The surface this nanobody covered on the UPF0738 protein BkAM31D_17295, from Bacillaceae, was mostly β-strand, with a patch of aromatic and aliphatic side chains bordered by charged ones. The structures were computed rather than measured, so every effect on binding should be read as a prediction.

Target: MKKLMVNKMTEEQDFLKAHLNEEINLELANSLKAGSRMLVDSDGLAFIYILENDTAFYYVTFEQSTWPYLKKLLVTNKSLILDLGNEKSIELTSMFEELTFLTENIDGNSNYGEVMEKAVKEVFN

Starting nanobody: EVQLVESGGGLVQPGGSLTLSCAASGSISGIGLMAWYRQAPGKKRELVAGIVGDDDIHYADSVKGRFTISRDNAKNSVYLQMNSLRAEDTAVYYCAVVQFLRKIKEHWGQGTLVTVSS

Co-folded model of the target and the binder:
């Protein structure tokens, strides 16, 4: 499974940084590109950012514990840098636009389920 | 459980065309990504094309301009139109779908063989 869990986020002077719970090997890290698209996992209470390379898609997972920093991204419009380990990082492009669309689309939308809708409202509104 | 049924493979001459089809059935809620992969003998499996959500389409560089991926949400199906086929396109092609549930789940078809030979 190509799920990459964000375990910690920090705010830097000029950007936000996300840290994975597991280091990925350097060859994989060098191959990844930002896919610039987000999806929602309603049951998991998570936002998913797509990375890709020539062999697969990878699913950067922002669970509910990270959402205060995602709110901060929306307020500050700072870039978000994903730390891949081994001195390798990647900018998660289009995060502001995608997250804005998703949080607005979830608000008042029963298709996402009551739990997800309430959770998003508590943090993003 | 998701079941995937692939069809459309076969033997074709260089320069020819084929359409691959993949229909998803069963517990199909939450599918947010559909893709085609291929694996040639002795090589690693590679991504050919994918659709993220309804409209975010990705192609491997080797197939851009020749292959077109599309989906039909009413039929829960994904298609790969392959044109201008070359010998190096010979491979087993696999359909994959990804459900974004509490546990992200990838589902794979059994594969359909495409042979490009004069």
């Amino acid at each position: 499974m190509k799920k990459l869990m964000v375990n910690k986020m920090t705010e830097e002077q000029d950007f936000l940084k996300a840290h994975l719970n597991e280091e990925i090997n350097l060859e994989l890290a060098n191959s990844l590109k930002a896919g610039s698209r987000m999806l929602v996992d309603s049951d998991g209470l998570a936002f998913i950012y797509i990375l890709e390379n020539d062999t697969a898609f990878y699913y950067v997972t922002f669970e509910q514990s990270t959402w205060p920093y995602l709110k901060k991204l929306l307020v500050t419009n700072k870039s978000l840098i994903l730390d891949l380990g081994n001195e390798k990082s990647i900018e998660l492009t289009s995060m502001f636009e995608e997250l804005t669309f998703l949080t607005e689309n979830i608000d008042g939308n029963s298709n996402y389920g009551e739990v997800m809708e309430k959770a998003v409202k508590e943090v993003f509104n | 459980e998701v079941q995937l049924v692939e069809s459309g493979g076969g033997l074709v001459q260089p320069g020819g065309s084929l359409t691959l089809s993949c229909a998803a059935s069963g517990s199909i809620s939450g599918i947010g990504l559909m893709a085609w992969y291929r694996q040639a003998p002795g090589k690693k499996r590679e991504l050919v094309a994918g659709i993220v959500g309804d409209d975010d389409i990705h192609y491997a560089d080797s197939v851009k301009g020749r292959f077109t991926i599309s989906r039909d949400n009413a039929k829960n199906s994904v298609y790969l139109q392959m044109n201008s086929l070359r010998a190096e396109d010979t491979a087993v092609y696999y359909c994959a779908v990804v459900q974004f549930l509490r546990k992200i789940k990838e589902h794979w078809g059994q594969g359909t063989l495409v042979t490009v030979s004069s």

Numbering runs sequentially along each chain, not by an antibody scheme. At the start, the binder's L33, V52, V98, F100 and I104 lay over the target's L39, I48, F57 and Y59. Around them, binder D55 and D56 paired with target R37, binder H58 with target E52, and binder E106 with target K2.

## Design 1: V98->I

The complex bearing V98->I in CDR3 was predicted to be looser than that of the starting design, which remained the baseline. Valine had rested against target Y59, and the isoleucine variant could not be placed reliably. Isoleucine adds just one carbon, so there may have been little spare room beside that ring.

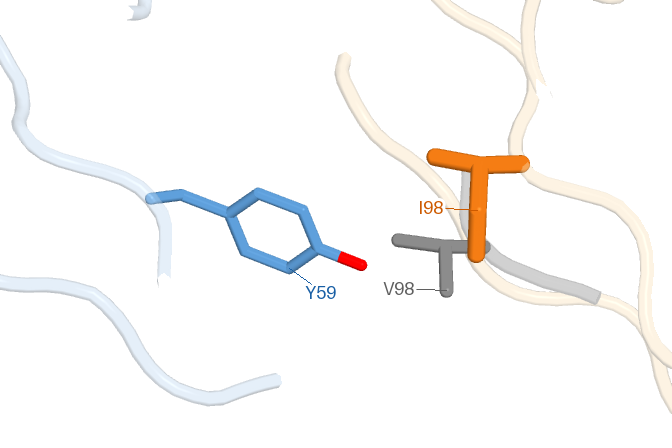
V98->I beside target Y59, with the old side chain in gray, the new one in orange and the target's residues in blue. Throughout, dashed lines are the polar contacts of just the one model drawn; only those that persist from model to model count as bonds in the text.

## Design 2: L101->T and E106->Y

Against the baseline, this CDR3 pair, L101->T and E106->Y, lost on predicted affinity. Leucine had only grazed target D41 and D43, whereas glutamate had touched target M1, formed a salt bridge with K2 and hydrogen-bonded to Y59. No dependable binding mode emerged. Losing the charge pair is a plausible cause, although neither mutation was tested alone.

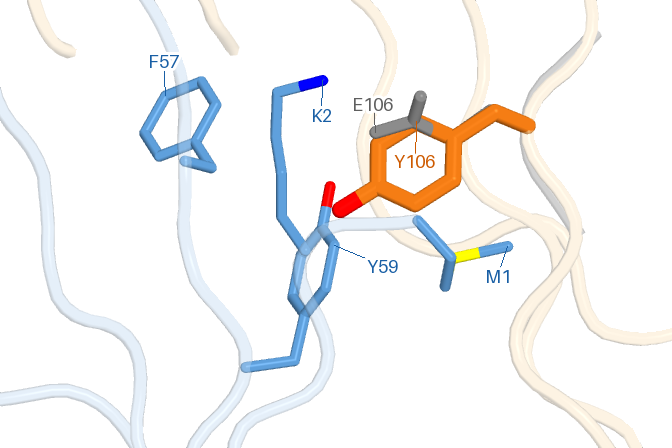
E106->Y laid onto the earlier pose, with target M1, K2, F57 and Y59.

## Design 3: L33->Y and R102->Y

When L33->Y in CDR1 and R102->Y in CDR3 were modeled, the complex was destabilized. Leucine had sat against target F57 and Y59, and the arginine residue had hydrogen-bonded to target D41 and the D43 backbone. The variant's placement was uncertain, leaving both crowding at 33 and lost polar interactions at 102 as possible explanations.

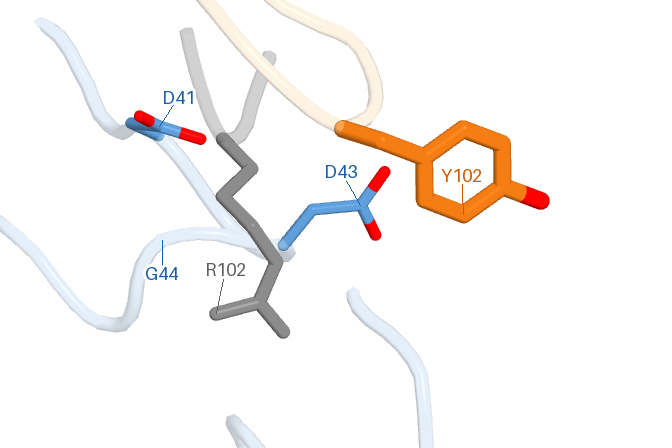
R102->Y laid onto the earlier pose, near target D41, D43 and G44.

## Design 4: I104->E

The CDR3 mutation I104->E was predicted to leave the nanobody less able to bind. Isoleucine had nestled against target M1, K3 and Y59, and the variant found no convincing fit. A nearby lysine might seem to invite a carboxylate, but this position probably depended on nonpolar contact, which the long stem of a lysine can also supply.

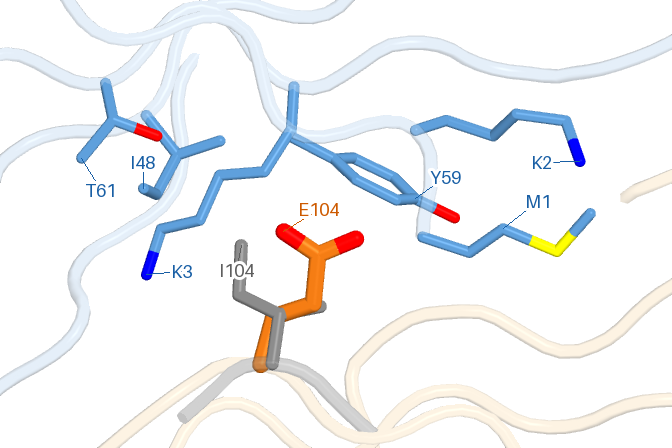
I104->E among target M1, K2, K3, I48, Y59 and T61.

## Design 5: L33->I and H58->R

With L33->I in CDR1 and H58->R in CDR2, the modeled interaction was strongly favored, and this design became the baseline. Isoleucine kept leucine's contacts with target F57 and Y59. Arginine still touched target F57, but replaced histidine's hydrogen bond to target E52 with a salt bridge and reached the backbone of G35. Binder E106 also settled against target K2. The longer, positively charged side chain offers an attractive explanation, though the two mutations' contributions were not separated.

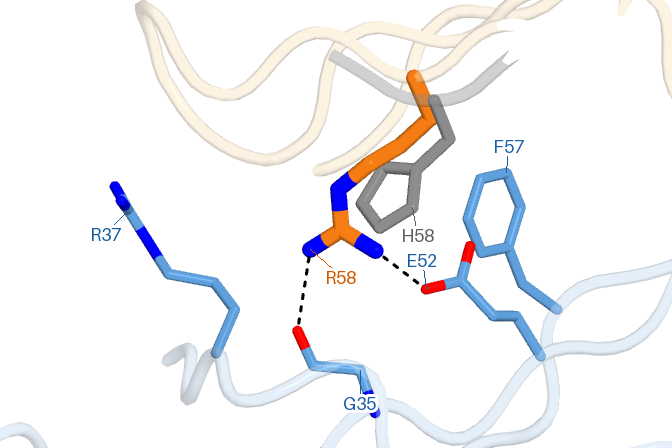
H58->R with target G35, R37, E52 and F57.

## Design 6: F100->Y

With F100->Y in CDR3, the predicted association seemed to hold, and the baseline kept phenylalanine. That ring had contacted target L39, D41, I48 and Y59, whereas tyrosine met L39 and V40. Binder I33 gained target I50, and binder L101 gained target S42 and Y112, but binder V52, R58 and I104 lost target L39, F57 and K3, respectively. The gains and losses apparently balanced.

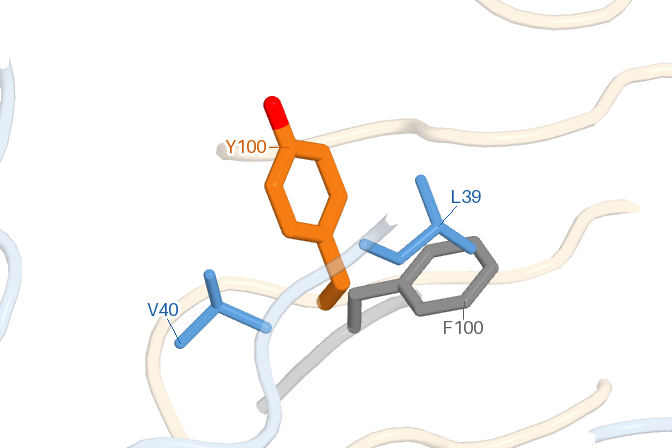
F100->Y near target L39 and V40, with the old binder laid onto the new pose.

## Design 7: V98->H and F100->H

The complex bearing V98->H and F100->H was predicted to be far looser than the baseline's. Both original CDR3 side chains had leaned on target Y59, with phenylalanine also covering L39, D41 and I48. The variant had no trustworthy orientation. Two polar imidazoles were probably a poor match for this largely hydrophobic patch.

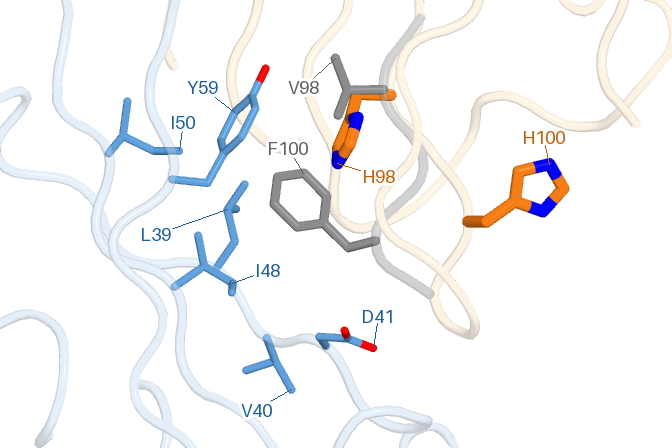
V98->H and F100->H laid onto the earlier pose, with target residues including L39, I48, I50 and Y59.

## Design 8: R58->I and I104->L

Against the baseline, the variant with R58->I and I104->L lost on computed affinity. Isoleucine at 58 touched target E52 and F57, but could form neither arginine's salt bridge nor its hydrogen bond to target G35. Leucine at 104 retained target K3 and Y59 and added a backbone hydrogen bond to D41. Among other shifts, binder D61 came close to the like-charged target D54. The poorer electrostatics may have outweighed the new contacts.

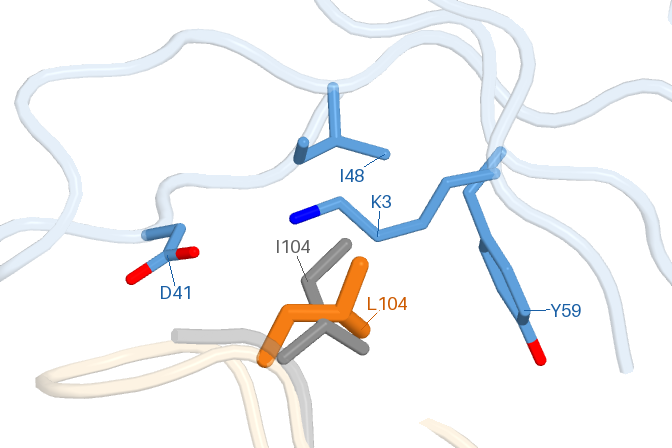
I104->L with target K3, D41, I48 and Y59, the old binder laid onto the new pose.

## Design 9: L101->Y

When L101->Y was modeled in CDR3, the complex was destabilized. Leucine had merely brushed target D41 and D43, while tyrosine lay against D43, and binder I104 gained contact with target I48. These added contacts do not explain the decline.

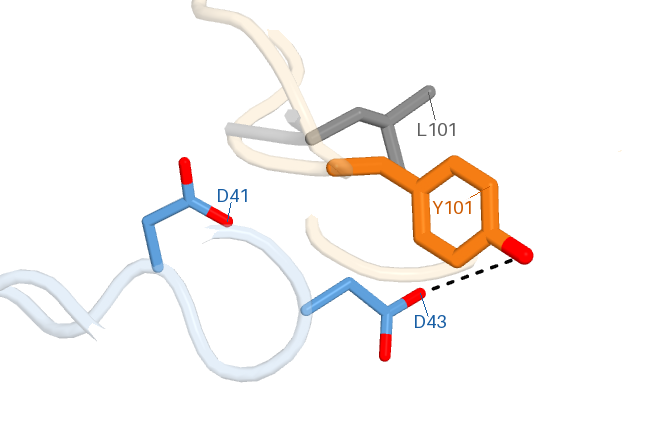
L101->Y beside target D41 and D43.

## Design 10: G50->S

The CDR2 mutation G50->S was predicted to leave the nanobody much less able to bind. Glycine had made only glancing contact with target F57, and the serine variant could not be positioned with confidence. Even a small side chain may have crowded that ring or neighboring binder residues. A position with little contact can still matter for the space it leaves.

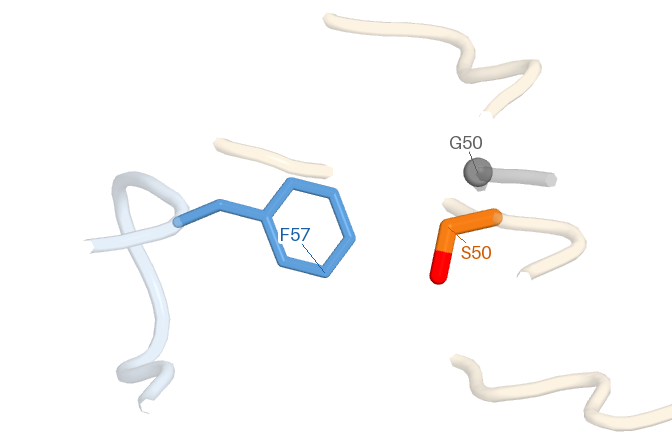
G50->S next to target F57.

## Design 11: K103->G

Under K103->G in CDR3, the computed interaction was strongly favored, and the mutation joined the baseline. Lysine had scarcely reached target K3, whereas glycine made a backbone hydrogen bond to target D41. Binder I104 gained target I48, while binder I33 lost target Y59. Glycine's conformational freedom probably let the loop settle closer, and removing a positive charge near the target's lysine may also have helped.

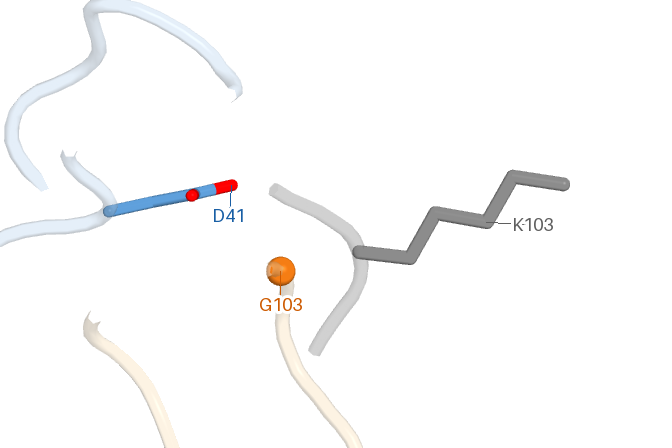
K103->G beside target D41, with the old binder laid onto the new pose.

## Design 12: R58->H and Q99->G

With R58->H and Q99->G, the predicted association deteriorated sharply. Histidine still touched target E52, but the salt bridge and the hydrogen bond to target G35 were gone. CDR3 position 99 had no consistent target contact before or after, yet neighboring V98 lost its hold on target Y59. The result fits a preference for arginine at 58, although a second glycine could also have loosened CDR3.

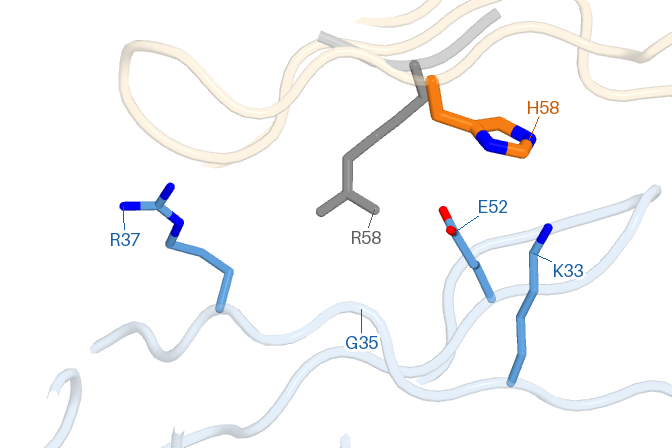
R58->H with target K33, G35, R37 and E52.

## Design 13: R102->S and I104->M

The complex bearing R102->S and I104->M was expected to be far looser than the baseline's. Serine made a backbone hydrogen bond to target D41 but gave up arginine's salt bridge with D43. Methionine kept target K3 and Y59 but missed I48. Binder E106 also lost its hydrogen bond to target Y59. New packing by binder I33 and L47 apparently could not offset these losses along CDR3.

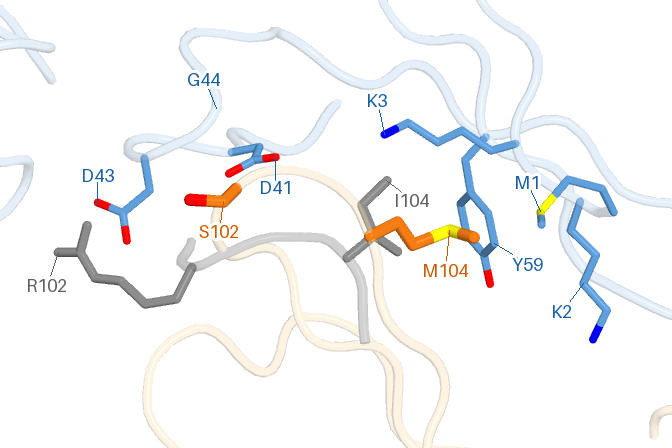
R102->S and I104->M with target residues including K3, D41, D43 and Y59.

## Design 14: V52->M and L101->Q

Against the baseline, V52->M in CDR2 with L101->Q in CDR3 lost heavily on predicted affinity. Methionine retained valine's contacts with target R37 and F57 and added I50. In this baseline, binder L101 had made backbone hydrogen bonds to target S42 and D43 and rested on Y112, whereas glutamine only skimmed target D41 and D43. Losing that anchor seems the likelier cause, but methionine's bulk cannot be excluded.

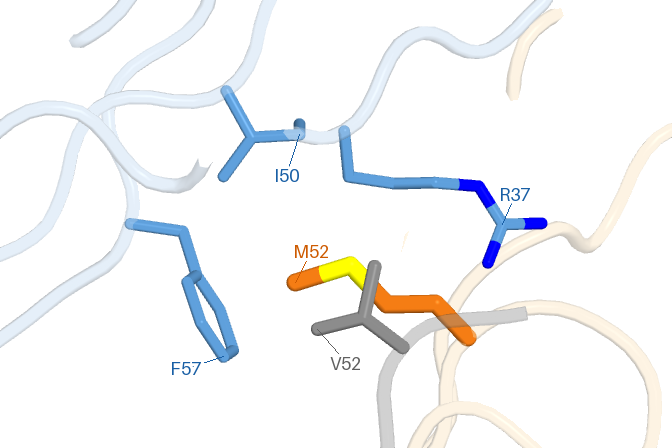
V52->M among target R37, I50 and F57.

## Design 15: V98->F and R102->Y

When V98->F and R102->Y were modeled, the complex was greatly destabilized. Valine had contacted target Y59, and arginine had paired with target D43. No reliable arrangement was found for the variant. Phenylalanine may have overfilled a site where even isoleucine fared poorly, and neutral tyrosine could not replace a salt bridge.

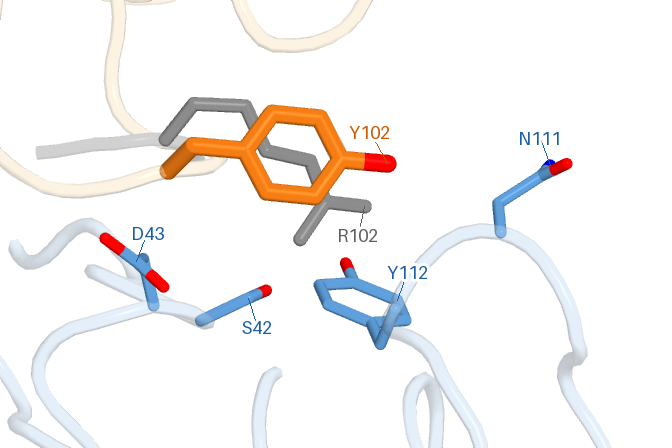
R102->Y near target S42, D43, N111 and Y112.

## Design 16: I33->M and F100->R

Together, I33->M and F100->R were predicted to leave the nanobody far less able to bind. Isoleucine had lain against target F57, and phenylalanine against target L39, I48 and Y59. The variant's position on the target remained unresolved. Burying a charge in that hydrophobic patch would probably be costly, though the more flexible methionine may have contributed.

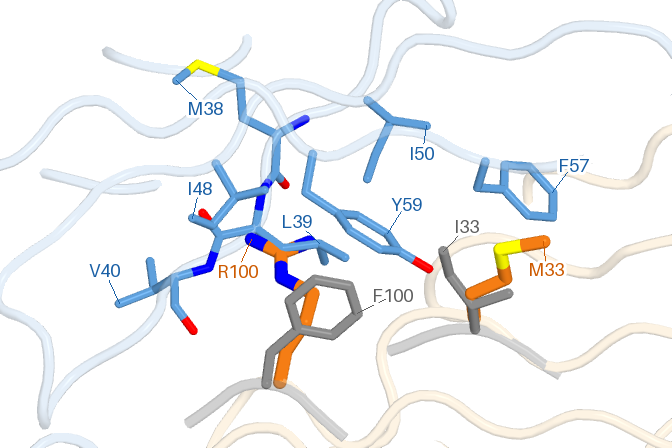
I33->M and F100->R laid onto the earlier pose, with target residues including L39, I48, F57 and Y59.

## What the predictions favor

Design 11 was the best overall. It carried L33->I, H58->R and K103->G, had a confidently modeled interface, and was predicted to bind far better than the start.

Final nanobody: EVQLVESGGGLVQPGGSLTLSCAASGSISGIGIMAWYRQAPGKKRELVAGIVGDDDIRYADSVKGRFTISRDNAKNSVYLQMNSLRAEDTAVYYCAVVQFLRGIKEHWGQGTLVTVSS

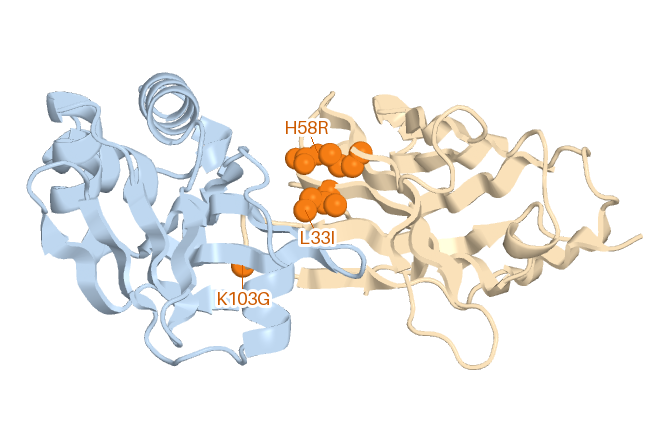
The whole final complex, with the target in pale blue, the binder in pale orange and the side chains that differ from the start as orange spheres.

The predictions favor a closely fitted hydrophobic center over the target's strands. On the binder, that means compact aliphatic side chains at 33 and 52 against target F57, valine at 98 against target Y59, and isoleucine at 104 among target K3, I48 and Y59. Binder position 100 suits a phenylalanine or tyrosine ring over target L39.

Around this center, they favor complementary charges: binder D56 for target R37, binder R58 for target E52, binder R102 for target D43, and binder E106 for target K2. Backbone hydrogen bonds complete the modeled interface, joining framework L47 to target D54, binder L101 to target S42 and D43, and binder G103 to target D41.

Single mutations give the clearest support for keeping the binder's glycines at 50 and 103, and for avoiding extra bulk at 98, tyrosine at 101 and a negative charge at 104. Paired mutations suggest, less directly, avoiding histidine or arginine at 100 and preserving the charges at 58, 102 and 106.